Researcher: A phenylalanine on a target strand stands out at this site, meeting a strand of the binder. The target is a LuxR-family two-component transcriptional regulator from Pseudacidovorax, and the minibinder has 63 residues.

Target: MFRLLICDDHPPIRTALRLLARQVDATSDVTETGNARDLVEVLRGRRDFDLLVLDLQLPGMSGLNVLSEVKQLRPELAVLVLSADESPQSVDAALQAGASSYLFKSASETVLFQALKDVCGRRLALPESITAKAGGRGRTVPDDGLALSARQRDVLNCLLHGMSAKQVARTLGLSEGTVKSHTVAVFRALNVSSRAQAVVEAHRRGITLGC

Starting binder: MRRILFLGRFRDGDDEMVRVRAEDEDGRVREYIVSRRDFDRFFRRYYESGDLDEFFDLIERAQ

Here is the predicted structure of the unmutated complex.
């Protein structure tokens, strides 16, 4: 059961979020609030929410102040910020205040649905304890049926040539952390747990090397 | 004109990662996954310069 808390003063946005949450998980428990005072009161009464969706444009109070108060009350609660403010300053302020995610209100319903799906699939507080899972999808998919980015395919090619993570990073101009992330995504897409298994599985699928 | 639609932090094992969803010039939604370290470095430049195209160029090269 996915337990969603919403704080937004626009009923159509709350309705959309409720409907989308139910599409992600039909058993979703959705609690709606329209202002900061009601939000804080709900949080004092319940501790079992998986996600707060918080609108930064609340009447009468700074949404960043509300976010800070929420994180003091519930440091473990994942917070997805909704905002019409597209400035990097607003994004930075929200992330520094402890937001796990920032979603621009200009985004389509599809992007909103994907955001809820990502958080629901994790089911964890993002800042402190995040369970690893398969990398993101939703990009153009090549003919081989794998949902890998072009860069992830470059990483796969490097791995098939026996390169270490350091060699891959140097070759592709990436950090080792980024290479490790791509490697995990590649292994998950191939449904394998080691480089040796990845080589066998890539060959079995007939994946063409780019080099 | 490219624009950011969503940023989400997550962990992959011991690594901190950021998922970025963006709209490209064609209106298509693209997804990028970068380390938290790389994201912070690229986003700081965007914060200081306002150059969103540079931010996307750096993110794409990190893919």
């Amino acid at each position: 059961m996915f337990r969603l808390l919403i704080c937004d003063d626009h009923p159509p946005i709350r309705t959309a979020l409720r409907l989308l949450a139910r599409q992600v998980d039909a058993t979703s428990d959705v609690t709606e609030t329209g202002n900061a005072r009601d939000l804080v009161e709900v949080l004092r009464g319940r501790r079992d929410f998986d996600l707060l969706v918080l609108d930064l444009q609340l009447p009468g109070m700074s949404g960043l102040n509300v976010l800070s108060e929420v994180k003091q009350l519930r440091p473990e609660l994942a917070v997805l910020v909704l905002s019409a403010d597209e400035s990097p300053q607003s994004v930075d302020a929200a992330l520094q205040a402890g937001a796990s995610s920032y979603l621009f209100k200009s985004a389509s319903e599809t992007v909103l649905f994907q955001a809820l799906k990502d958080v629901c699939g994790r089911r964890l507080a993002l800042p402190e304890s995040i369970t690893a899972k398969a990398g993101g999808r939703g990009r153009t998919v090549p003919d081989d049926g794998l949902a890998l980015s072009a860069r992830q395919r470059d990483v796969l090619n490097c791995l098939l040539h026996g390169m270490s993570a350091k060699q891959v990073a140097r070759t592709l101009g990436l950090s080792e952390g980024t290479v490790k992330s791509h490697t995990v995504a590649v292994f998950r897409a191939l449904n394998v747990s080691s480089r040796a298994q990845a080589v066998v599985e890539a060959h079995r699928r007939g994946i063409t090397l780019g080099c | 004109m490219r624009r950011i639609l969503f940023l989400g932090r997550f962990r992959d094992g011991d690594d901190e990662m950021v998922r970025v969803r963006a709209e490209d010039e064609d209106g298509r939604v693209r997804e990028y996954i970068v380390s938290r370290r790389d994201f912070d470095r690229f986003f700081r430049r965007y914060y200081e310069s306002g150059d969103l195209d540079e931010f996307f160029d750096l993110i794409e090269r990190a893919q």

Modeller: That is the target's Phe104. The structures here are computed, so every effect on binding is a prediction, not a measurement.

Researcher: What do I4F and R19Y do together in the first round?

Modeller: They bring a large predicted loss. Binder Ile4 originally rests against target Phe104, and binder Arg19 forms a salt bridge with target Asp118. The variant has no reliable pose, and neither substitution can be blamed individually. The starting design remains the baseline.

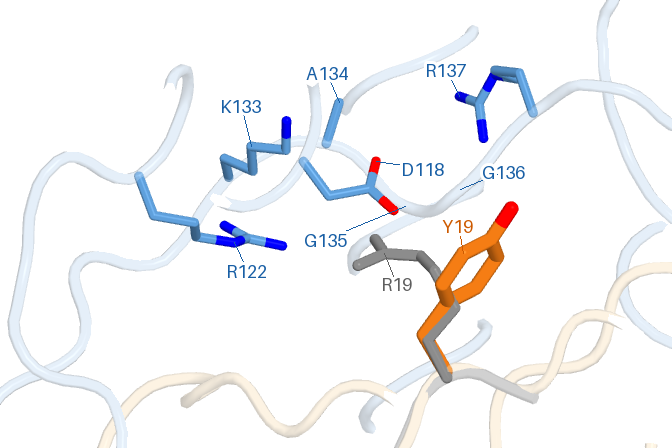
R19Y laid onto the earlier pose near target Asp118 and Arg122, with the old side chain gray, the new one orange and target residues blue. Here and below, any dashes link polar atoms that lie close in one sampled model; the text follows the consensus of the predictions, so the two can differ.

Researcher: And E16D, on the binder's second strand?

Modeller: Predicted binding is essentially unchanged. Neither acid keeps a steady hold on the target. The pose moves and some contacts elsewhere go, including binder Asp15's salt bridge to target Lys180, at no evident cost. Glu16 stays.

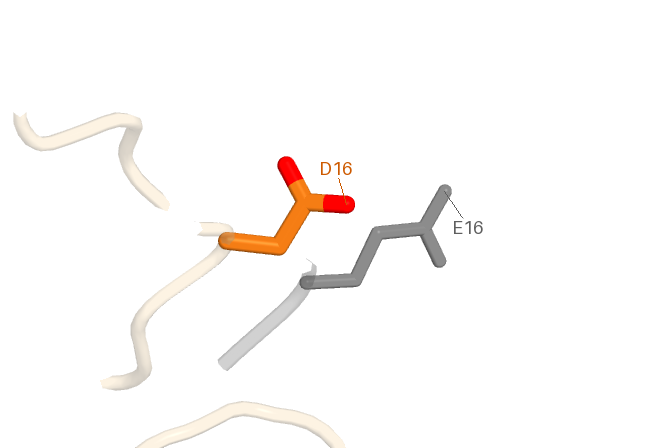
E16D, with no target residue near enough to draw.

Researcher: What about R19H?

Modeller: A predicted loss, so Arg19 stays. Histidine hydrogen-bonds to target Arg122 but gives up the Asp118 salt bridge, and the pose shifts. Shorter and mostly neutral, it probably cannot match arginine beside that acid.

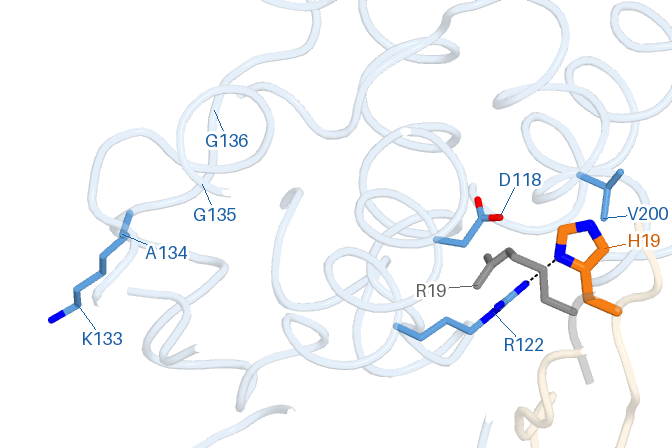
R19H near target Asp118 and Arg122.

Researcher: How do R9L and D12E fare?

Modeller: The pair gives a predicted gain and enters the baseline. Leu9, on the first strand, keeps arginine's backbone hydrogen bond to target Ser100, while its packing moves from Leu95 to Ser100. Position 12 only grazes the target either way. As the pose adjusts, the binder's first helix gains contacts with target Gly173 and Ser175. The credit cannot be divided between the substitutions.

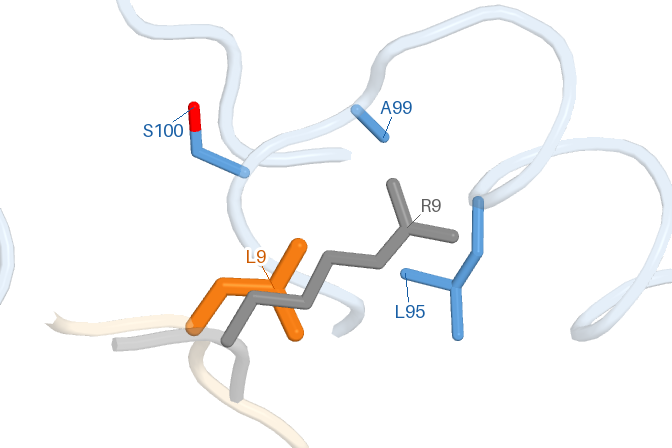
R9L beside target Leu95, Ala99 and Ser100.

Researcher: What happens with V29W, on the third strand?

Modeller: The predicted loss is large, and Val29 stays. Valine lies against target Val111; tryptophan keeps that contact and reaches Gln114, but the pose shifts. The contacts alone don't explain the drop, though such a large ring may fit poorly.

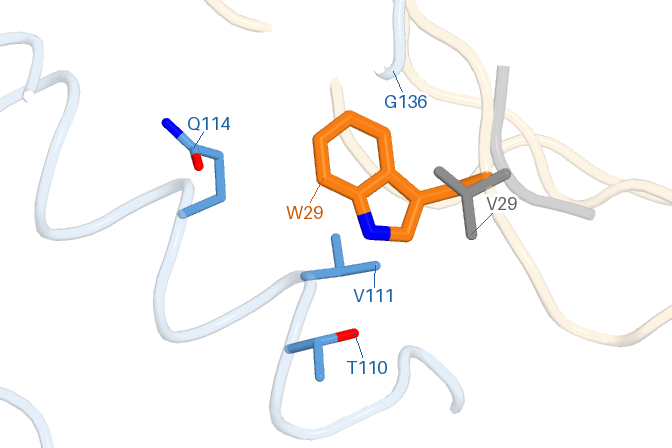
V29W near target Val111 and Gln114.

Researcher: And G8H, on the first strand?

Modeller: Here there is a predicted gain, and His8 is carried forward. Glycine merely brushes target Ser100 and Ser101. Histidine hydrogen-bonds to Ser101 and leans on Val119, while binder Phe6 gains contact with target Asp118. A ring with polar nitrogens seems to suit this partly polar, partly greasy space.

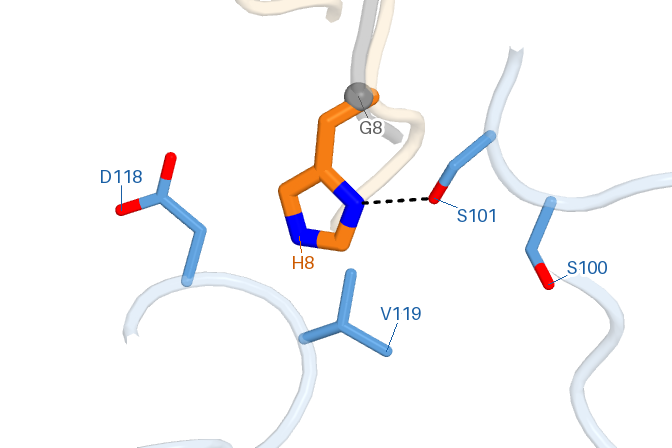
G8H with target Ser100, Ser101, Asp118 and Val119.

Researcher: The next round pairs L5S with R37Y.

Modeller: The prediction stays about level, so neither is kept. Like leucine, Ser5 bonds through its backbone to target Phe104 and touches Ala107 and Val111. On the first helix, Tyr37 largely loses arginine's contact with target Ser175, while binder Glu23 picks up Ser108. These effects could offset one another.

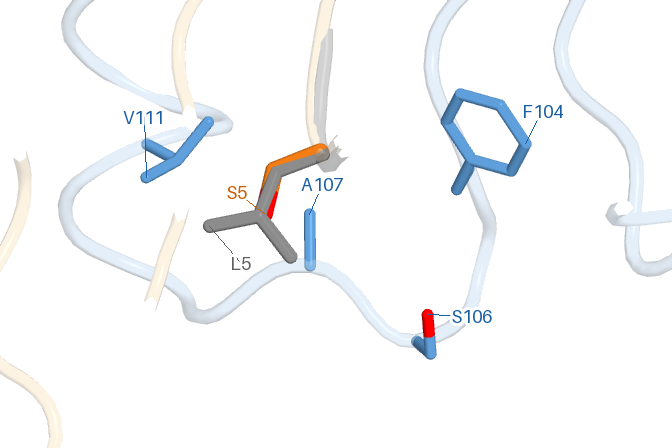
L5S beside target Phe104, Ala107 and Val111.

Researcher: What does R21Y do?

Modeller: It earns a predicted gain and joins the baseline. On the second strand, arginine's salt bridge to target Asp118 becomes a tyrosine hydrogen bond, and the ring settles against Gln114 and Ile130. Binder Val29 and Glu31 also gain backbone hydrogen bonds to target Thr131. Tyrosine plausibly satisfies the acid while helping hold that loop against the binder's third strand.

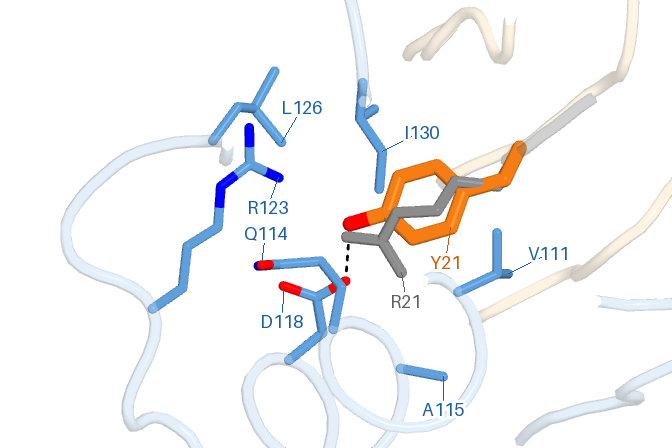
R21Y among target Gln114, Asp118 and Ile130.

Researcher: And R3K with L7P?

Modeller: A large predicted loss, with no trustworthy pose; both are dropped. In the baseline, binder Arg3 only skims target Ser106, whereas Leu7 pairs its backbone with target Tyr102. Proline lacks an amide hydrogen and disrupts strands, making it the likelier cause, although this round doesn't isolate it.

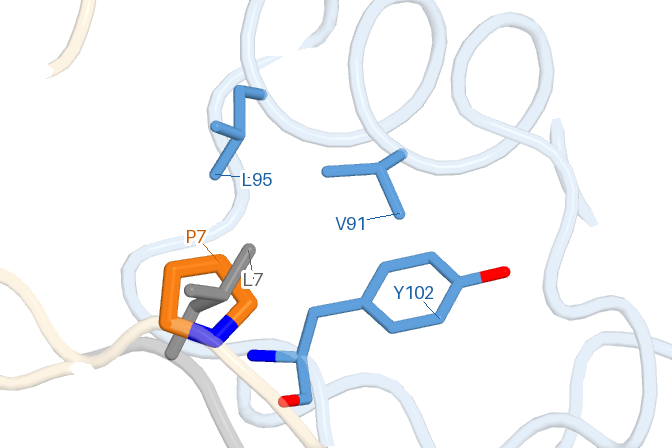
L7P laid onto the earlier pose near target Val91, Leu95 and Tyr102.

Researcher: How does H8F compare?

Modeller: It comes out as a predicted loss, so His8 remains. Both rings touch target Asp118 and Val119, but phenylalanine can only press against Ser101, where histidine makes a hydrogen bond. Contacts elsewhere rearrange too. Together with glycine's result, this suggests that filling the space works best with a polar partner for the serine.

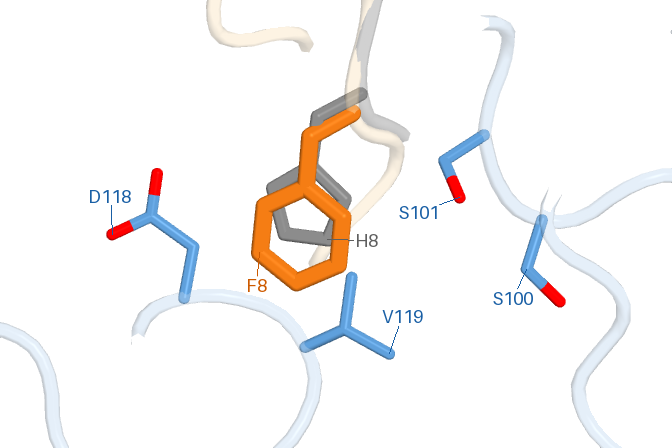
H8F beside target Ser101, Asp118 and Val119.

Researcher: What about D38Q, on the first helix?

Modeller: No real change is predicted, and Asp38 stays. Aspartate hydrogen-bonds to target Ser175 and Thr178, while glutamine makes no lasting contact, and binder Ser35 loses its bond to Ser175 as well. Those bonds apparently add little, perhaps because water can replace them.

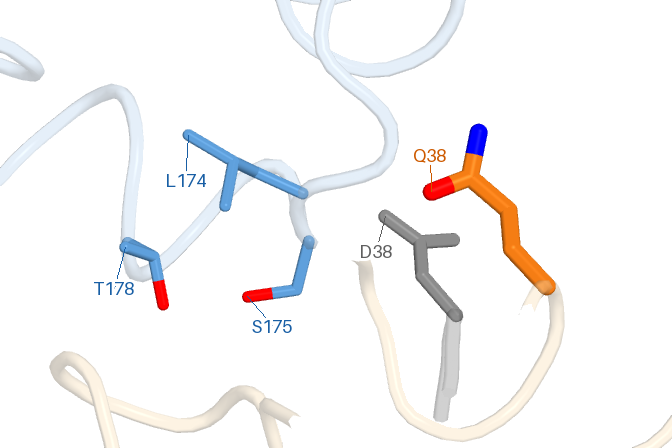
D38Q near target Leu174, Ser175 and Thr178.

Researcher: And L9I together with Y46V?

Modeller: That combination shows a predicted loss and is set aside. In the current baseline, binder Leu9 touches target Leu95 as well as Ser100; isoleucine keeps only Ser100, including the backbone bond. Val46 still meets target Pro88, with less surface to offer than tyrosine. Either could weaken packing, despite a new salt bridge from binder Arg3 to target Glu86.

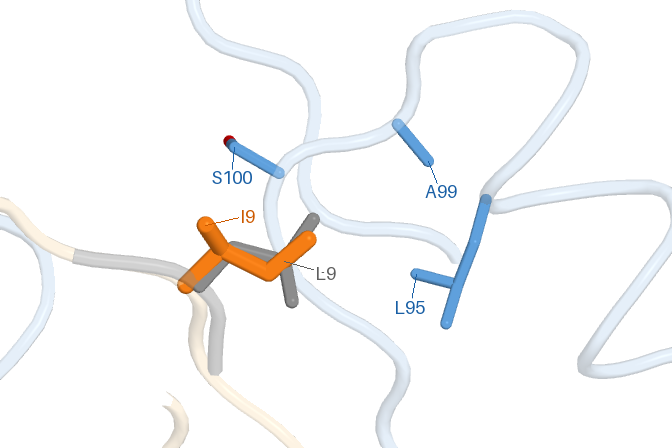
L9I beside target Leu95, Ala99 and Ser100.

Researcher: What comes of R19D?

Modeller: Another predicted loss leaves Arg19 in place. Arginine now lies against target Asp118 and Arg123, despite sharing the latter's charge. Aspartate loses that packing and puts a negative charge near Asp118. The pose shifts, bringing binder Glu31 near the same acid. Repulsion may contribute, but histidine's result suggests arginine's reach matters too.

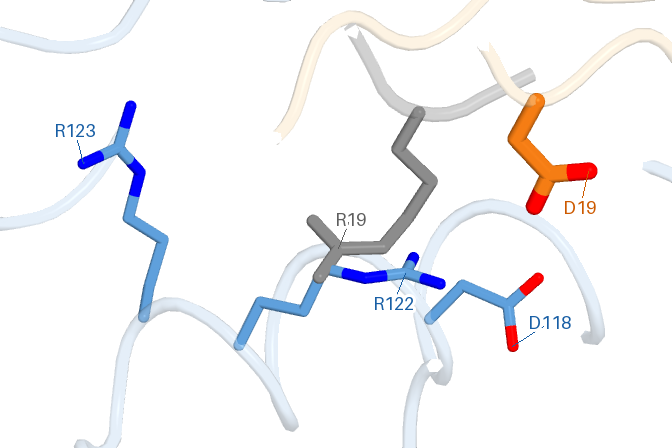
R19D with target Asp118, Arg122 and Arg123.

Researcher: And R61F, on the second helix?

Modeller: Predicted binding holds roughly steady, so it isn't adopted. Both residues hydrogen-bond through their backbone to target Arg151. Phenylalanine adds packing there, while binder Gln63 loses touch with target Lys133. A backbone contact would explain the tolerance for such different side chains.

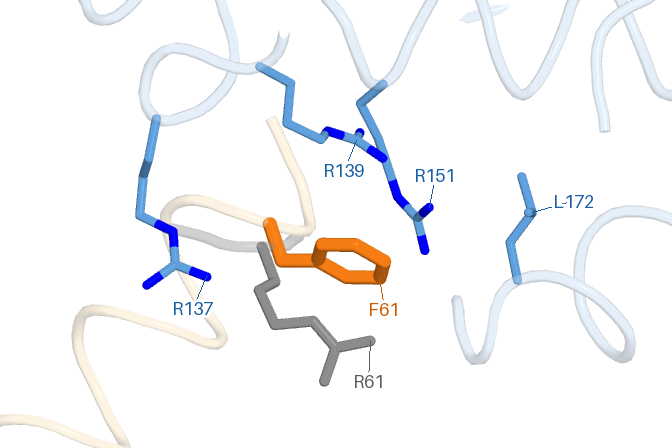
R61F near target Arg151 and Leu172.

Researcher: What does V29F give?

Modeller: Neither a predicted gain nor a loss, and Val29 stays. Phenylalanine keeps valine's contacts with target Val111 and Ile130 and adds Leu126, but the backbone bonds from binder positions 29 and 31 to Thr131 disappear. Extra packing may balance lost pairing. The baseline has changed since V29W, so the rings aren't directly comparable.

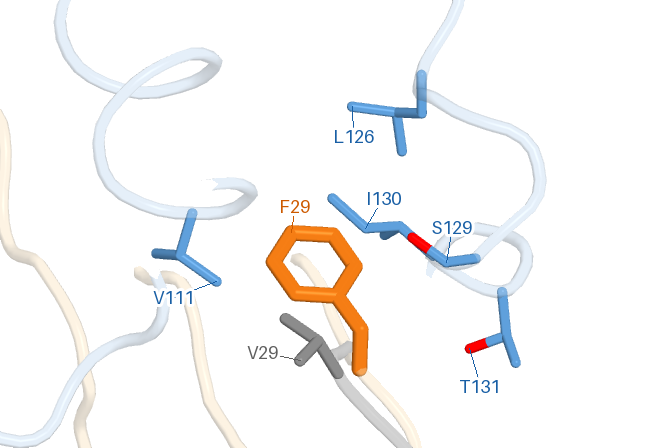
V29F among target Val111, Leu126, Ile130 and Thr131.

Researcher: Which design is best overall?

Modeller: The one carrying G8H, R9L, D12E and R21Y, a large predicted gain over the start with a confidently modelled interface.

Final binder: MRRILFLHLFREGDDEMVRVYAEDEDGRVREYIVSRRDFDRFFRRYYESGDLDEFFDLIERAQ

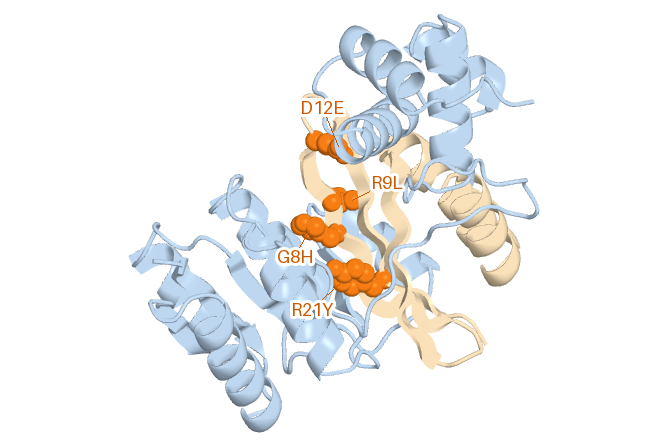
The final complex, with the target pale blue, the binder pale orange and side chains that differ from the start as orange spheres.

Researcher: So what does this target want from a binder?

Modeller: The predictions favor an unbroken strand, with binder positions 5, 7 and 9 pairing with target Phe104, Tyr102 and Ser100. They favor histidine at 8 for target Ser101, long, positive arginine at 19 beside Asp118, and tyrosine at 21 to combine a hydrogen bond with packing. Leucine suits 9, though it arrives alongside Glu12, and valine suffices at 29. Binder Phe43, Tyr46 and Tyr47 cover target Pro88, but none is tested alone. Positions 16, 38 and 61 appear more forgiving.

They argue against tryptophan at 29, phenylalanine at 8, histidine or aspartate at 19 and, less certainly, proline in the pairing strand.